How does a small protein grip a surface that mixes lysines and arginines with acidic groups and exposed nonpolar side chains? Charges must find partners to repay the cost of leaving water, while nonpolar groups need a close fit. Here a nanobody faces such a site on a NUDIX hydrolase from Criibacterium bergeronii.

Target sequence: MTTEDYKNETMEPVISEKKIYTGKYISLKVQTVEKSSGYTQREIITHPGTLCLILLTDENKLVMNRIYRKAAETFSLEVLSRQVRASESYFDTIINEAQKNLGYEVIDLTPIYNNYASINYSTEKVYTFIAKGKKIKDVVAPFDVQILEVGLDELLDDKYSREIIDSKTVLAINYLKSNKDNF

Starting nanobody: EVQLVESGGGLVQPGGSLRLSCAASGRTDDVISMGWYRQAPGKGRELVAGINYDGDLKGYADSVKGRFTISRDNAKNTLYLQMNSLRPEDTAVYYCAFFLGDDDGDYDFYDTYWGQGTLVTVSS

This is the structural model for those sequences.
């Protein structure tokens, strides 16, 4: 395989498409696509994408959200994230919402990743940013929101490590370990 | 926009009861969570009790468990807090809050709406 063989062009032309389900957050569609060997079907979940924020305090503690994930039927300790909305500025959204909902001023906001979450069947892209955060006010959150500041060494403790089951969070922690000197 | 009006506060002796009400008006279709919060003089605003939109998940501060009950009436768009066995340390201004947004369990984009507060004084 040469560099010329590795092209960036559309493959598997869509012959037809059927929408199976349209929900509040995701949709399921089935495409009939053309391959050199004939036709096949592709099951595709449409998702608007995810903004992900690695937020570190002055004490180099990671700001995390402990949330119940229904699909996994357990609690997950995660880096901060939210669903992408149409026509928003990702930078402004992250800065404003971190201050409004968490009480942090966001400093040196930098994009670091742009990857698919589950590329074999989902359109979801995860846009990951890193920043320093300074707590500038206390905020009042919904009763079921649990925000923690966790030291990177504390993540080795069983009570935290057992709940690190989310791919964007695993990626974020490994990014932080690999870039320790820059923090 | 959502507007919230609390009522039901007042002066009560220790061991007494009060029922707070929070009447909501305006757009409530996007409410994901509601709650009662309180602020004593010189202190920050703290959670007392919360309930999700469906009403099947409730949470209470440890200091009020077994004494306070949160509930809602969807037909009247009203949130309630039944406060029994009141103690002097329950003295505070009580606020209701409605949180509007998407409820996917992330640090979701949500707007917070507060009532004006209602004073509860527990004193002999």
């Amino acid at each position: 395989m040469t560099t010329e063989d590795y092209k960036n062009e559309t493959m598997e032309p869509v012959i037809s498409e059927k929408k199976i389900y349209t929900g509040k957050y995701i949709s399921l569609k089935v495409q009939t696509v053309e391959k050199s060997s004939g036709y096949t079907q592709r099951e595709i979940i449409t998702h608007p994408g995810t903004l992900c924020l690695i937020l570190l305090t002055d004490e180099n503690k990671l700001v995390m959200n402990r949330i119940y994930r229904k699909a996994a039927e357990t609690f997950s300790l995660e880096v901060l994230s939210r669903q992408v909305r149409a026509s928003e500025s990702y930078f402004d959204t992250i800065i404003n919402e971190a201050q409004k909902n968490l009480g942090y001023e966001v400093i040196d906001l930098t994009p670091i990743y742009n990857n698919y979450a589950s590329i074999n069947y989902s359109t979801e892209k995860v846009y990951t940013f890193i920043a320093k955060g300074k707590k500038i006010k206390d905020v009042v959150a919904p009763f079921d929101v649990q925000i923690l500041e966790v030291g990177l060494d504390e993540l080795l403790d069983d009570k935290y490590s057992r709940e690190i089951i989310d791919s964007k969070t695993v990626l974020a922690i490994n990014y932080l370990k690999s870039n320790k000197d820059n923090f | 926009e959502v507007q919230l009006v609390e009522s039901g506060g007042g002066l009560v002796q220790p061991g007494g009861s009060l029922r707070l009400s929070c009447a909501a008006s305006g757009r409530t279709d996007d409410v994901i969570s509601m709650g009662w919060y309180r602020q004593a003089p010189g202190k920050g605003r703290e959670l007392v009790a919360g309930i999700n939109y469906d009403g099947d998940l409730k949470g209470y501060a440890d200091s009020v468990k077994g004494r306070f009950t949160i509930s809602r009436d969807n037909a009247k768009n009203t949130l309630y807090l039944q406060m029994n066995s009141l103690r002097p340390e329950d003295t505070a201004v009580y606020y209701c809050a409605f949180f509007l947004g998407d409820d996917d369990g992330d640090y979701d984009f949500y707007d917070t709406y507060w009532g004006q507060g209602t004073l509860v004084t527990v004193s002999s």

All structures and binding outcomes come from computation, with nothing measured at the bench. Numbering runs sequentially along each chain rather than by an antibody scheme. Every change is to the binder, and each candidate is built from and compared with the incumbent, the best design so far.

Imagine the starting binder with p.Asn52Asp in CDR2, plus p.Asp104Tyr and p.Tyr107Glu in CDR3. How would its affinity compare? Predicted affinity is comparable, so the incumbent stays. Asp52 gains a salt bridge to target Lys70, and Tyr104 lies against target Lys24, Tyr25 and Gln83. However, Glu107 sits near the target's similarly charged Asp144, so gains and costs may cancel.

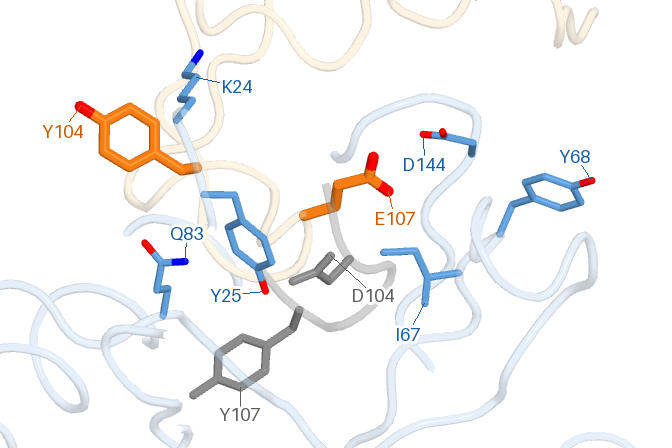
Changes p.Tyr107Glu and p.Asp104Tyr near target Lys24, Tyr25, Gln83 and Asp144, with old side chains gray, new ones orange and target residues blue. In every panel, a dashed line is a polar contact in that particular model; a bond that most other predictions lack is treated as absent in the text.

Is there any binding penalty from p.Asp106Glu in CDR3? None is predicted, and no bonus either. The longer acid gives up the salt bridge to target Arg69, while binder Asp102 gains one to target Arg85, perhaps in compensation. The incumbent stays.

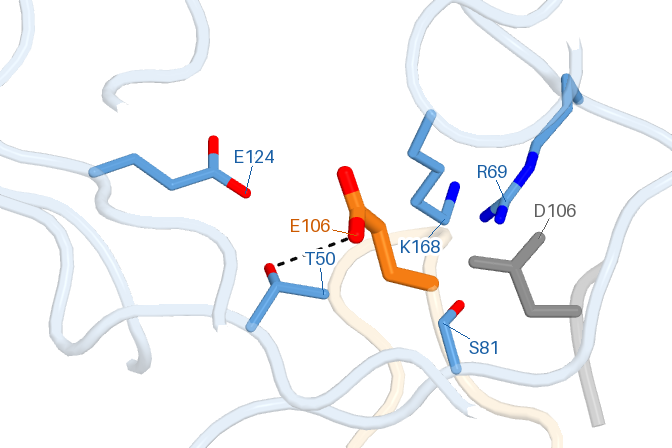
Change p.Asp106Glu near target Arg69 and Ser81.

If we introduce p.Asp106Tyr, should the binder improve? No, expect no meaningful change. Tyrosine trades the bridge to target Arg69 for contact with target Ser81 and Arg82, including a hydrogen bond to the latter's backbone. Binder Asp102 again pairs with target Arg85. Asp106 stays, though its charge seems dispensable in this pose.

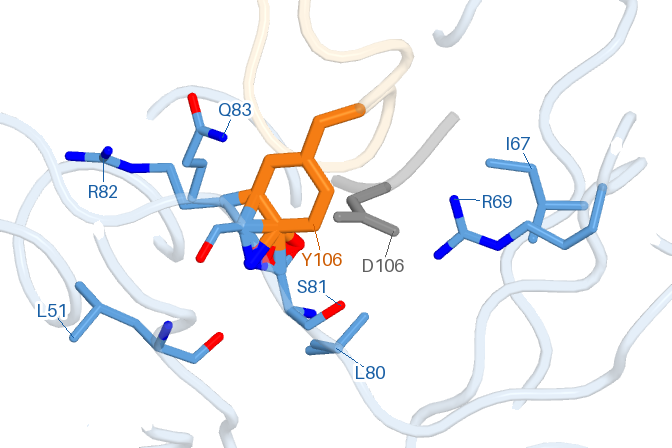
Change p.Asp106Tyr near target Arg69, Ser81 and Arg82.

How would affinity compare with p.Asp104Tyr, p.Tyr107Glu and p.Phe109Ser, all in CDR3? It is predicted to be higher, making this the incumbent. The pose shifts: Tyr104 meets target Gln83 and Arg85, and Glu107 pairs with target Arg69 where tyrosine made only glancing contacts. Ser109 replaces a ring resting on target Arg82 and Glu97 with hydrogen bonds to target Arg85 and Glu97. A small hydroxyl plausibly suits these mixed charges, but no single change can claim the credit.

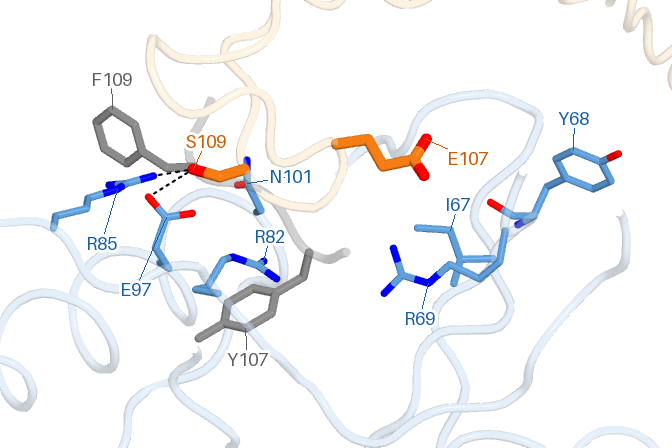
Changes p.Phe109Ser and p.Tyr107Glu near target Arg69, Arg85 and Glu97.

Do p.Phe99Ala, p.Asp108Phe and p.Ser109Lys in CDR3 carry a penalty? Yes, a large predicted one, and the incumbent stands. In a shifted pose, Ala99 keeps target Pro142 but loses Ala141. Phe108 finds nonpolar partners, including target Leu80 and Ile94, but forfeits a salt bridge to target Arg69. Lys109 brings positive charge close to target Arg82 and Arg85. Any of these could contribute.

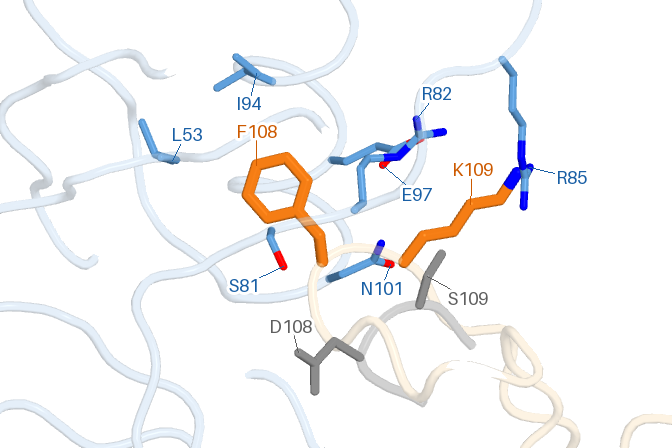
Changes p.Asp108Phe and p.Ser109Lys near target Arg82, Arg85 and Ile94.

Should p.Asp106Trp improve the binder? No, expect a decline, so Asp106 remains. Tryptophan leans on target Arg82 and Gln83 but lacks aspartate's hydrogen bond to the Gln83 backbone, and binder Asp108 loses target Arg69. Tyrosine was tolerated in the earlier pose, so the cost may reflect the new loop arrangement or the bigger ring.

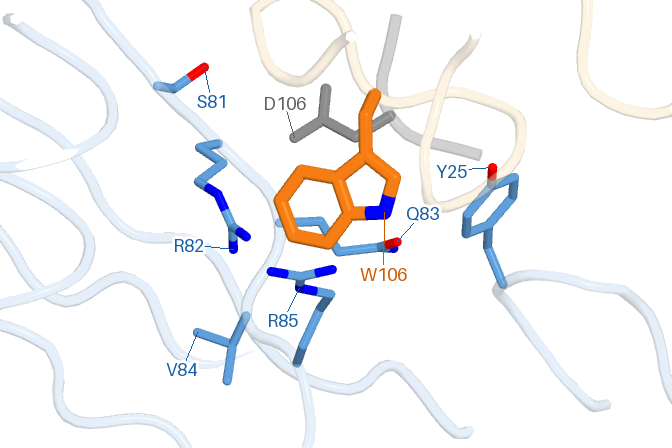
Change p.Asp106Trp near target Arg82 and Gln83.

How would a version differing only by p.Phe99Val compare? Its predicted affinity is far lower, and it is set aside. The model cannot place this candidate reliably. Phenylalanine covers target Ala141 and Pro142, a surface that the short, branched valine probably cannot span.

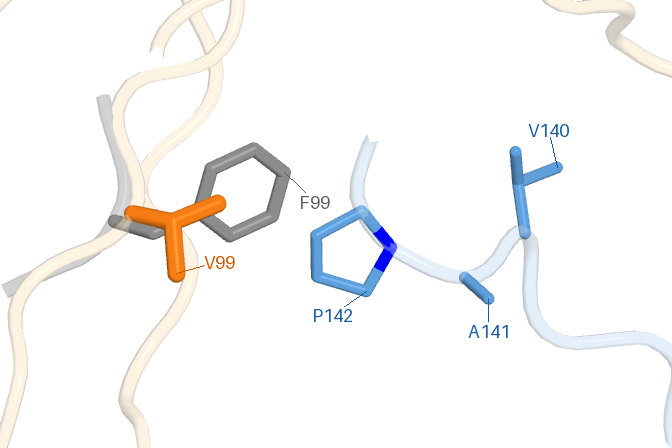
Change p.Phe99Val near target Val140, Ala141 and Pro142.

Any penalty from p.Asn52Asp alone? None; the prediction is a bonus, and this becomes the incumbent. Aspartate keeps asparagine's contact with target Phe143 and adds a salt bridge to target Lys70, while binder Leu57 gains target Tyr68. Adding a complementary charge with almost no change in shape is the likely advantage.

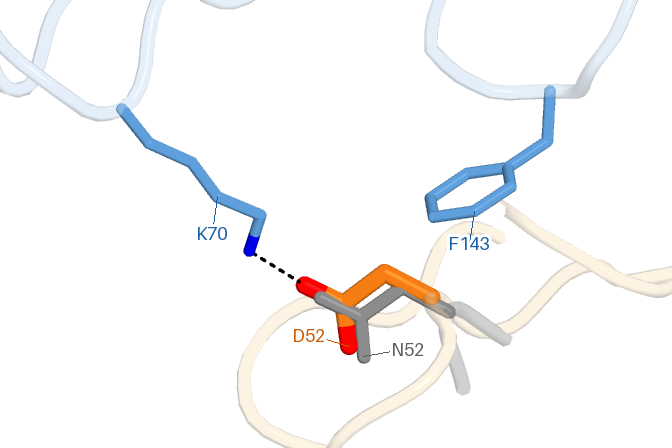
Change p.Asn52Asp near target Lys70 and Phe143.

Should we expect improvement from p.Asp30Ser and p.Ser33Gly in CDR1, together with p.Phe99Glu? No, expect a steep decline, leaving the incumbent in place. No dependable pose emerges. The replaced side chains respectively paired with target Lys24, touched target Phe143 and covered target Ala141 and Pro142. An acid on that nonpolar surface is a likely problem, though the three effects cannot be separated.

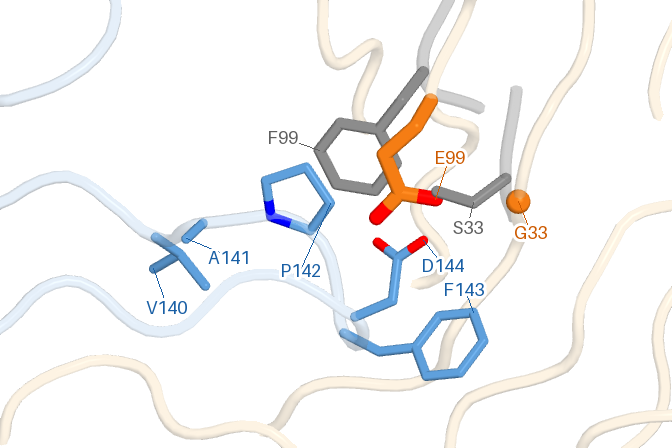
Changes p.Phe99Glu and p.Ser33Gly near target Ala141, Pro142 and Phe143.

How would affinity compare after p.Ser109Glu? It is predicted to be lower, so serine stays. Glutamate forms a salt bridge to target Arg82 but loses serine's hydrogen bond to target Glu97. With both charges nearby on the target, a small neutral group may fit better than an acid.

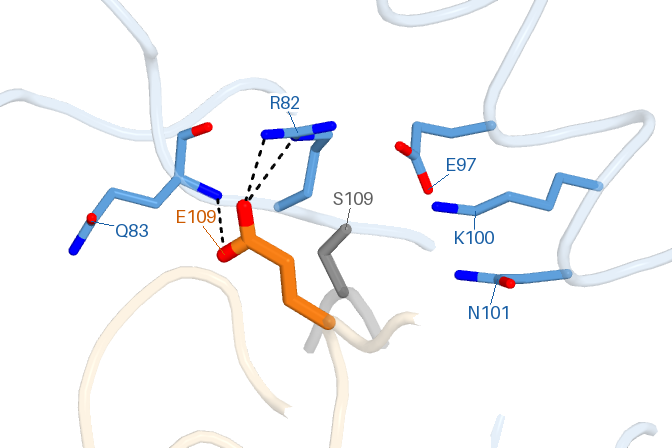
Change p.Ser109Glu near target Arg82 and Glu97.

Is there a penalty for p.Tyr110Asp in CDR3? Yes, a heavy one is predicted, and tyrosine is kept. Tyr110 rests against target Asn101 and Pro142, and its backbone hydrogen-bonds to target Lys100 and Asn101. Aspartate pairs with Lys100 but approaches the target's acidic Glu97, and the pose moves. The new bridge apparently cannot repay the lost packing and added repulsion.

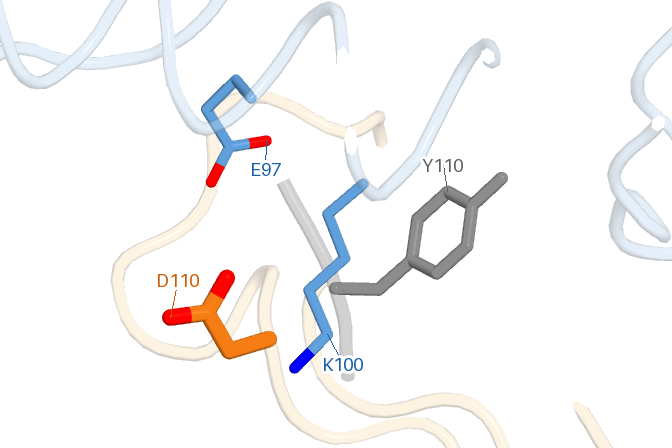
Change p.Tyr110Asp near target Glu97 and Lys100.

Would p.Asp103Trp in CDR3 improve the binder? No, expect a sharp decline, and the incumbent holds. Asp103 has no consistent target partner, yet with tryptophan the pose becomes uncertain. Contacts do not explain this; the bulky ring may disturb the loop's shape.

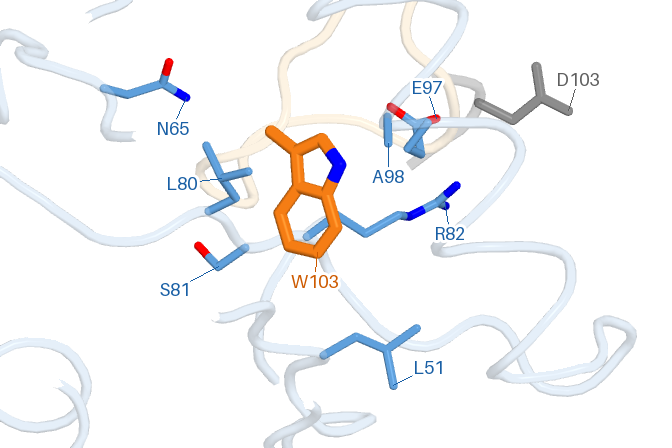
Change p.Asp103Trp with target Leu80, Ser81 and Arg82.

How would p.Asp102Gly, p.Asp108Asn and p.Ser109Asn in CDR3 compare? Predicted affinity is lower, so none is kept. Gly102 loses the salt bridge to target Arg85, Asn108 loses the one to target Arg69, and Asn109 hydrogen-bonds to Arg85 instead of target Glu97. Binder Asp52 also parts from target Lys70. Removing two acids from a basic surface is a plausible cause.

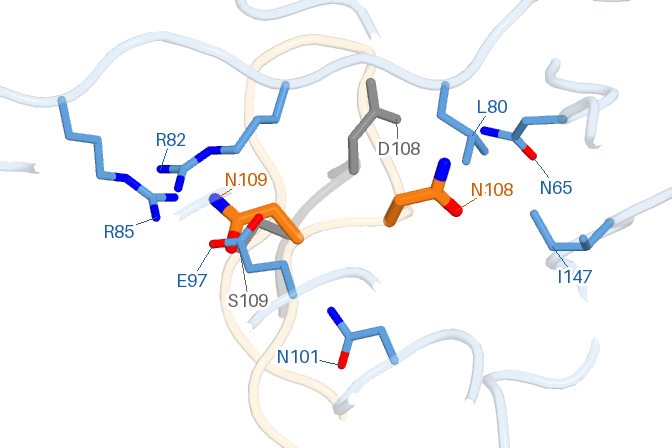
Changes p.Asp108Asn and p.Ser109Asn near target Arg82, Arg85 and Glu97.

Does p.Phe99Leu cost anything? Yes, the predicted penalty is large, and Phe99 stays. Leucine still reaches target Pro142 but no longer Ala141. Being nonpolar seems insufficient here without the ring's size and flat shape.

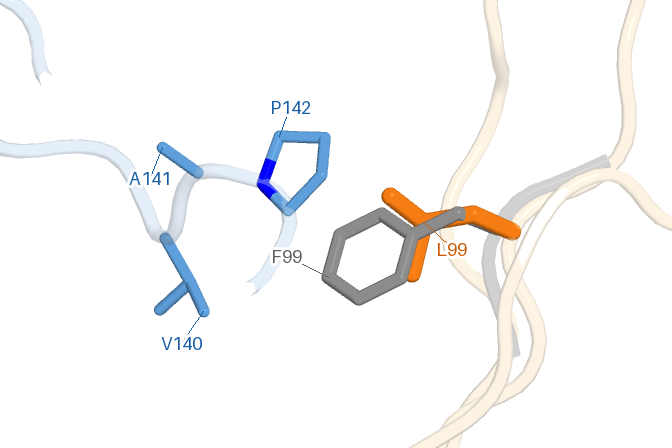
Change p.Phe99Leu near target Ala141 and Pro142.

Should p.Gly50Glu and p.Ile51Val in CDR2, with p.Asp103Glu, bring improvement? No, expect a large decline, so the incumbent continues. Where glycine only grazed target Phe143, Glu50 presses against target Pro142 and Phe143 and bonds to the latter's backbone. Val51 and Glu103 make little or no contact. The pose shifts, and binder Ser33, Tyr37 and Asp52 lose interactions with target Phe143, Ala141 and Lys70, respectively. Crowding by Glu50 is possible but untested alone.

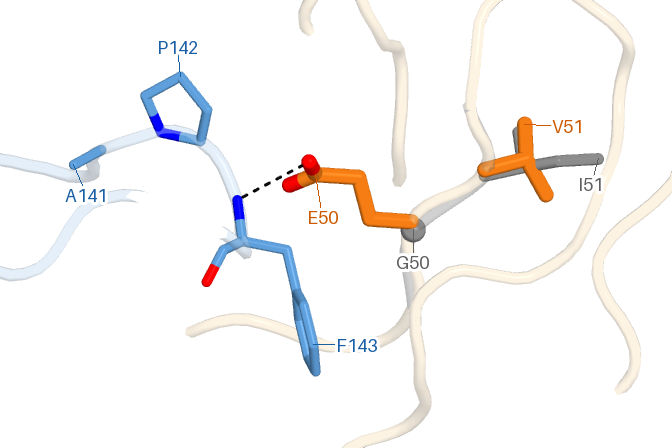
Changes p.Gly50Glu and p.Ile51Val near target Pro142 and Phe143.

How would affinity compare with only p.Asp108Ala? It is predicted to be lower, and aspartate remains. Alanine touches target Ile67 but cannot supply the salt bridge to target Arg69 or the hydrogen bond to target Ser81. Binder Asp106 takes over Arg69 while releasing the target's Gln83 backbone, and binder Asp52 loses target Lys70. Asp108 may therefore help organize the wider interface.

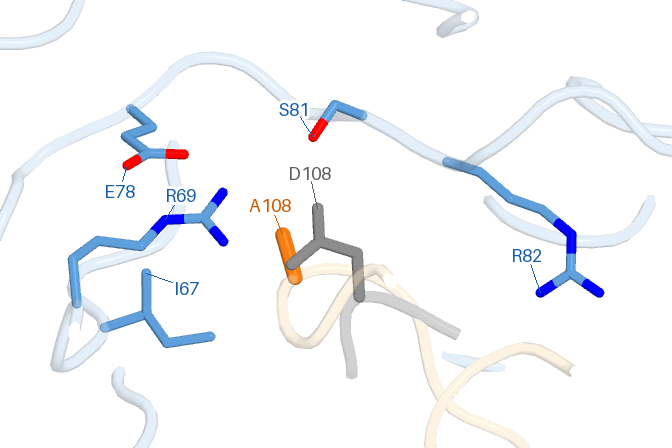
Change p.Asp108Ala near target Ile67, Arg69 and Ser81.

Any penalty from p.Gly101Ala in CDR3? None; a bonus is predicted, and the candidate becomes the incumbent. Neither residue makes lasting contact with the target, but binder Tyr104, Asp108 and Ser109 gain hydrogen bonds to target Gln83, Arg82 and Lys100, respectively. Alanine restricts the backbone more than glycine and may steady the loop.

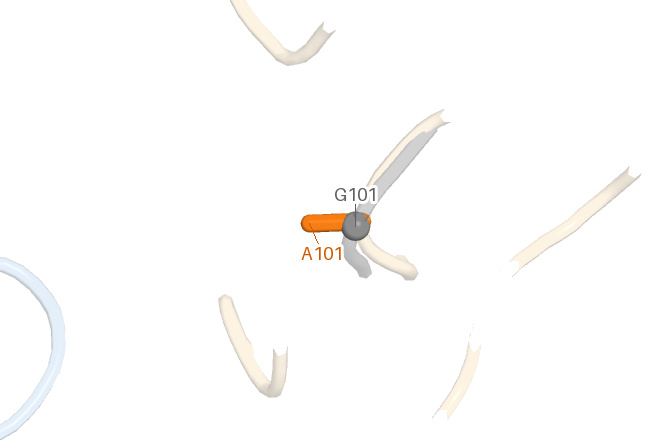
Change p.Gly101Ala, with no target residue close enough to draw.

If we introduce p.Phe99Trp, should the binder improve? No, expect a large decline, and phenylalanine is retained. Tryptophan still covers target Ala141 and Pro142, but binder Asp52 loses target Phe143, and binder Ser109 loses target Arg82 and Lys100. Since smaller residues also fare badly, the position seems to need a precise fit.

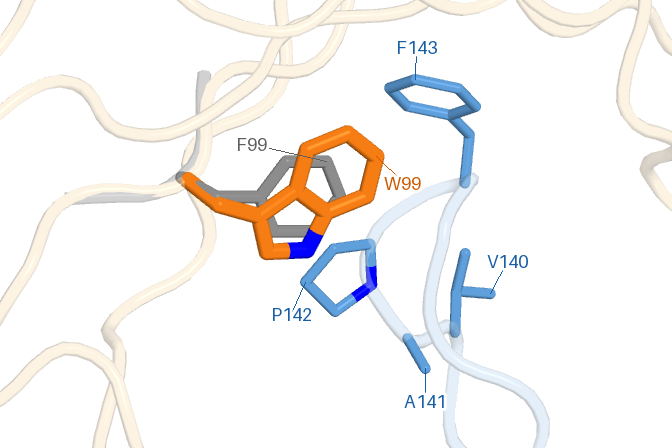
Change p.Phe99Trp near target Ala141, Pro142 and Phe143.

The best design overall carries p.Asn52Asp, p.Gly101Ala, p.Asp104Tyr, p.Tyr107Glu and p.Phe109Ser. It is predicted to bind far better than the start, with a confidently modelled interface.

Final nanobody: EVQLVESGGGLVQPGGSLRLSCAASGRTDDVISMGWYRQAPGKGRELVAGIDYDGDLKGYADSVKGRFTISRDNAKNTLYLQMNSLRPEDTAVYYCAFFLADDYGDEDSYDTYWGQGTLVTVSS

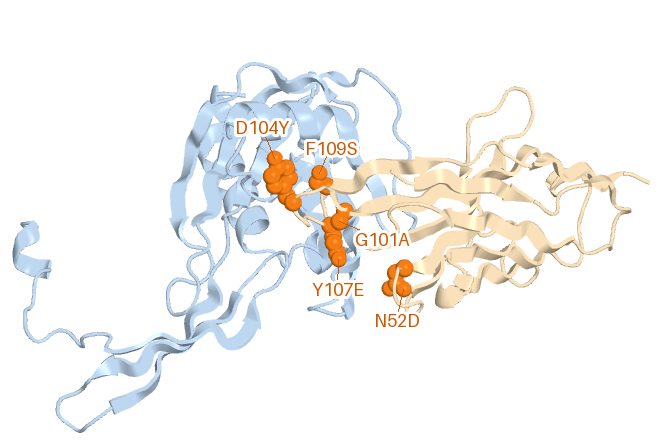
The whole final complex, with the target pale blue, the binder pale orange and side chains that differ from the start as orange spheres.

What does this target want from a binder? The predictions favor close nonpolar packing on the target loop from Val140 to Phe143. Binder Phe99 and Tyr110 meet Pro142, framework Tyr37 and Trp114 meet Val140, and Ser33, Leu47 and Leu57 surround Phe143.

Around that core, they favor binder acids facing target bases: Asp52 and Asp54 with Lys70, Asp108 with Arg69, Asp102 with Arg85, Asp111 with Lys100 and Asp30 with Lys24. Of these, only Asp52 and Asp108 are tested individually. Within CDR3, they favor alanine at 101, a small hydroxyl at 109, and Tyr104 and Asp106 hydrogen-bonding to target Gln83.

They argue against resizing binder Phe99, putting tryptophan at binder positions 103 or 106, removing the acid at 108, or placing acids at 109 or 110 near target Glu97, even when those acids gain a salt bridge.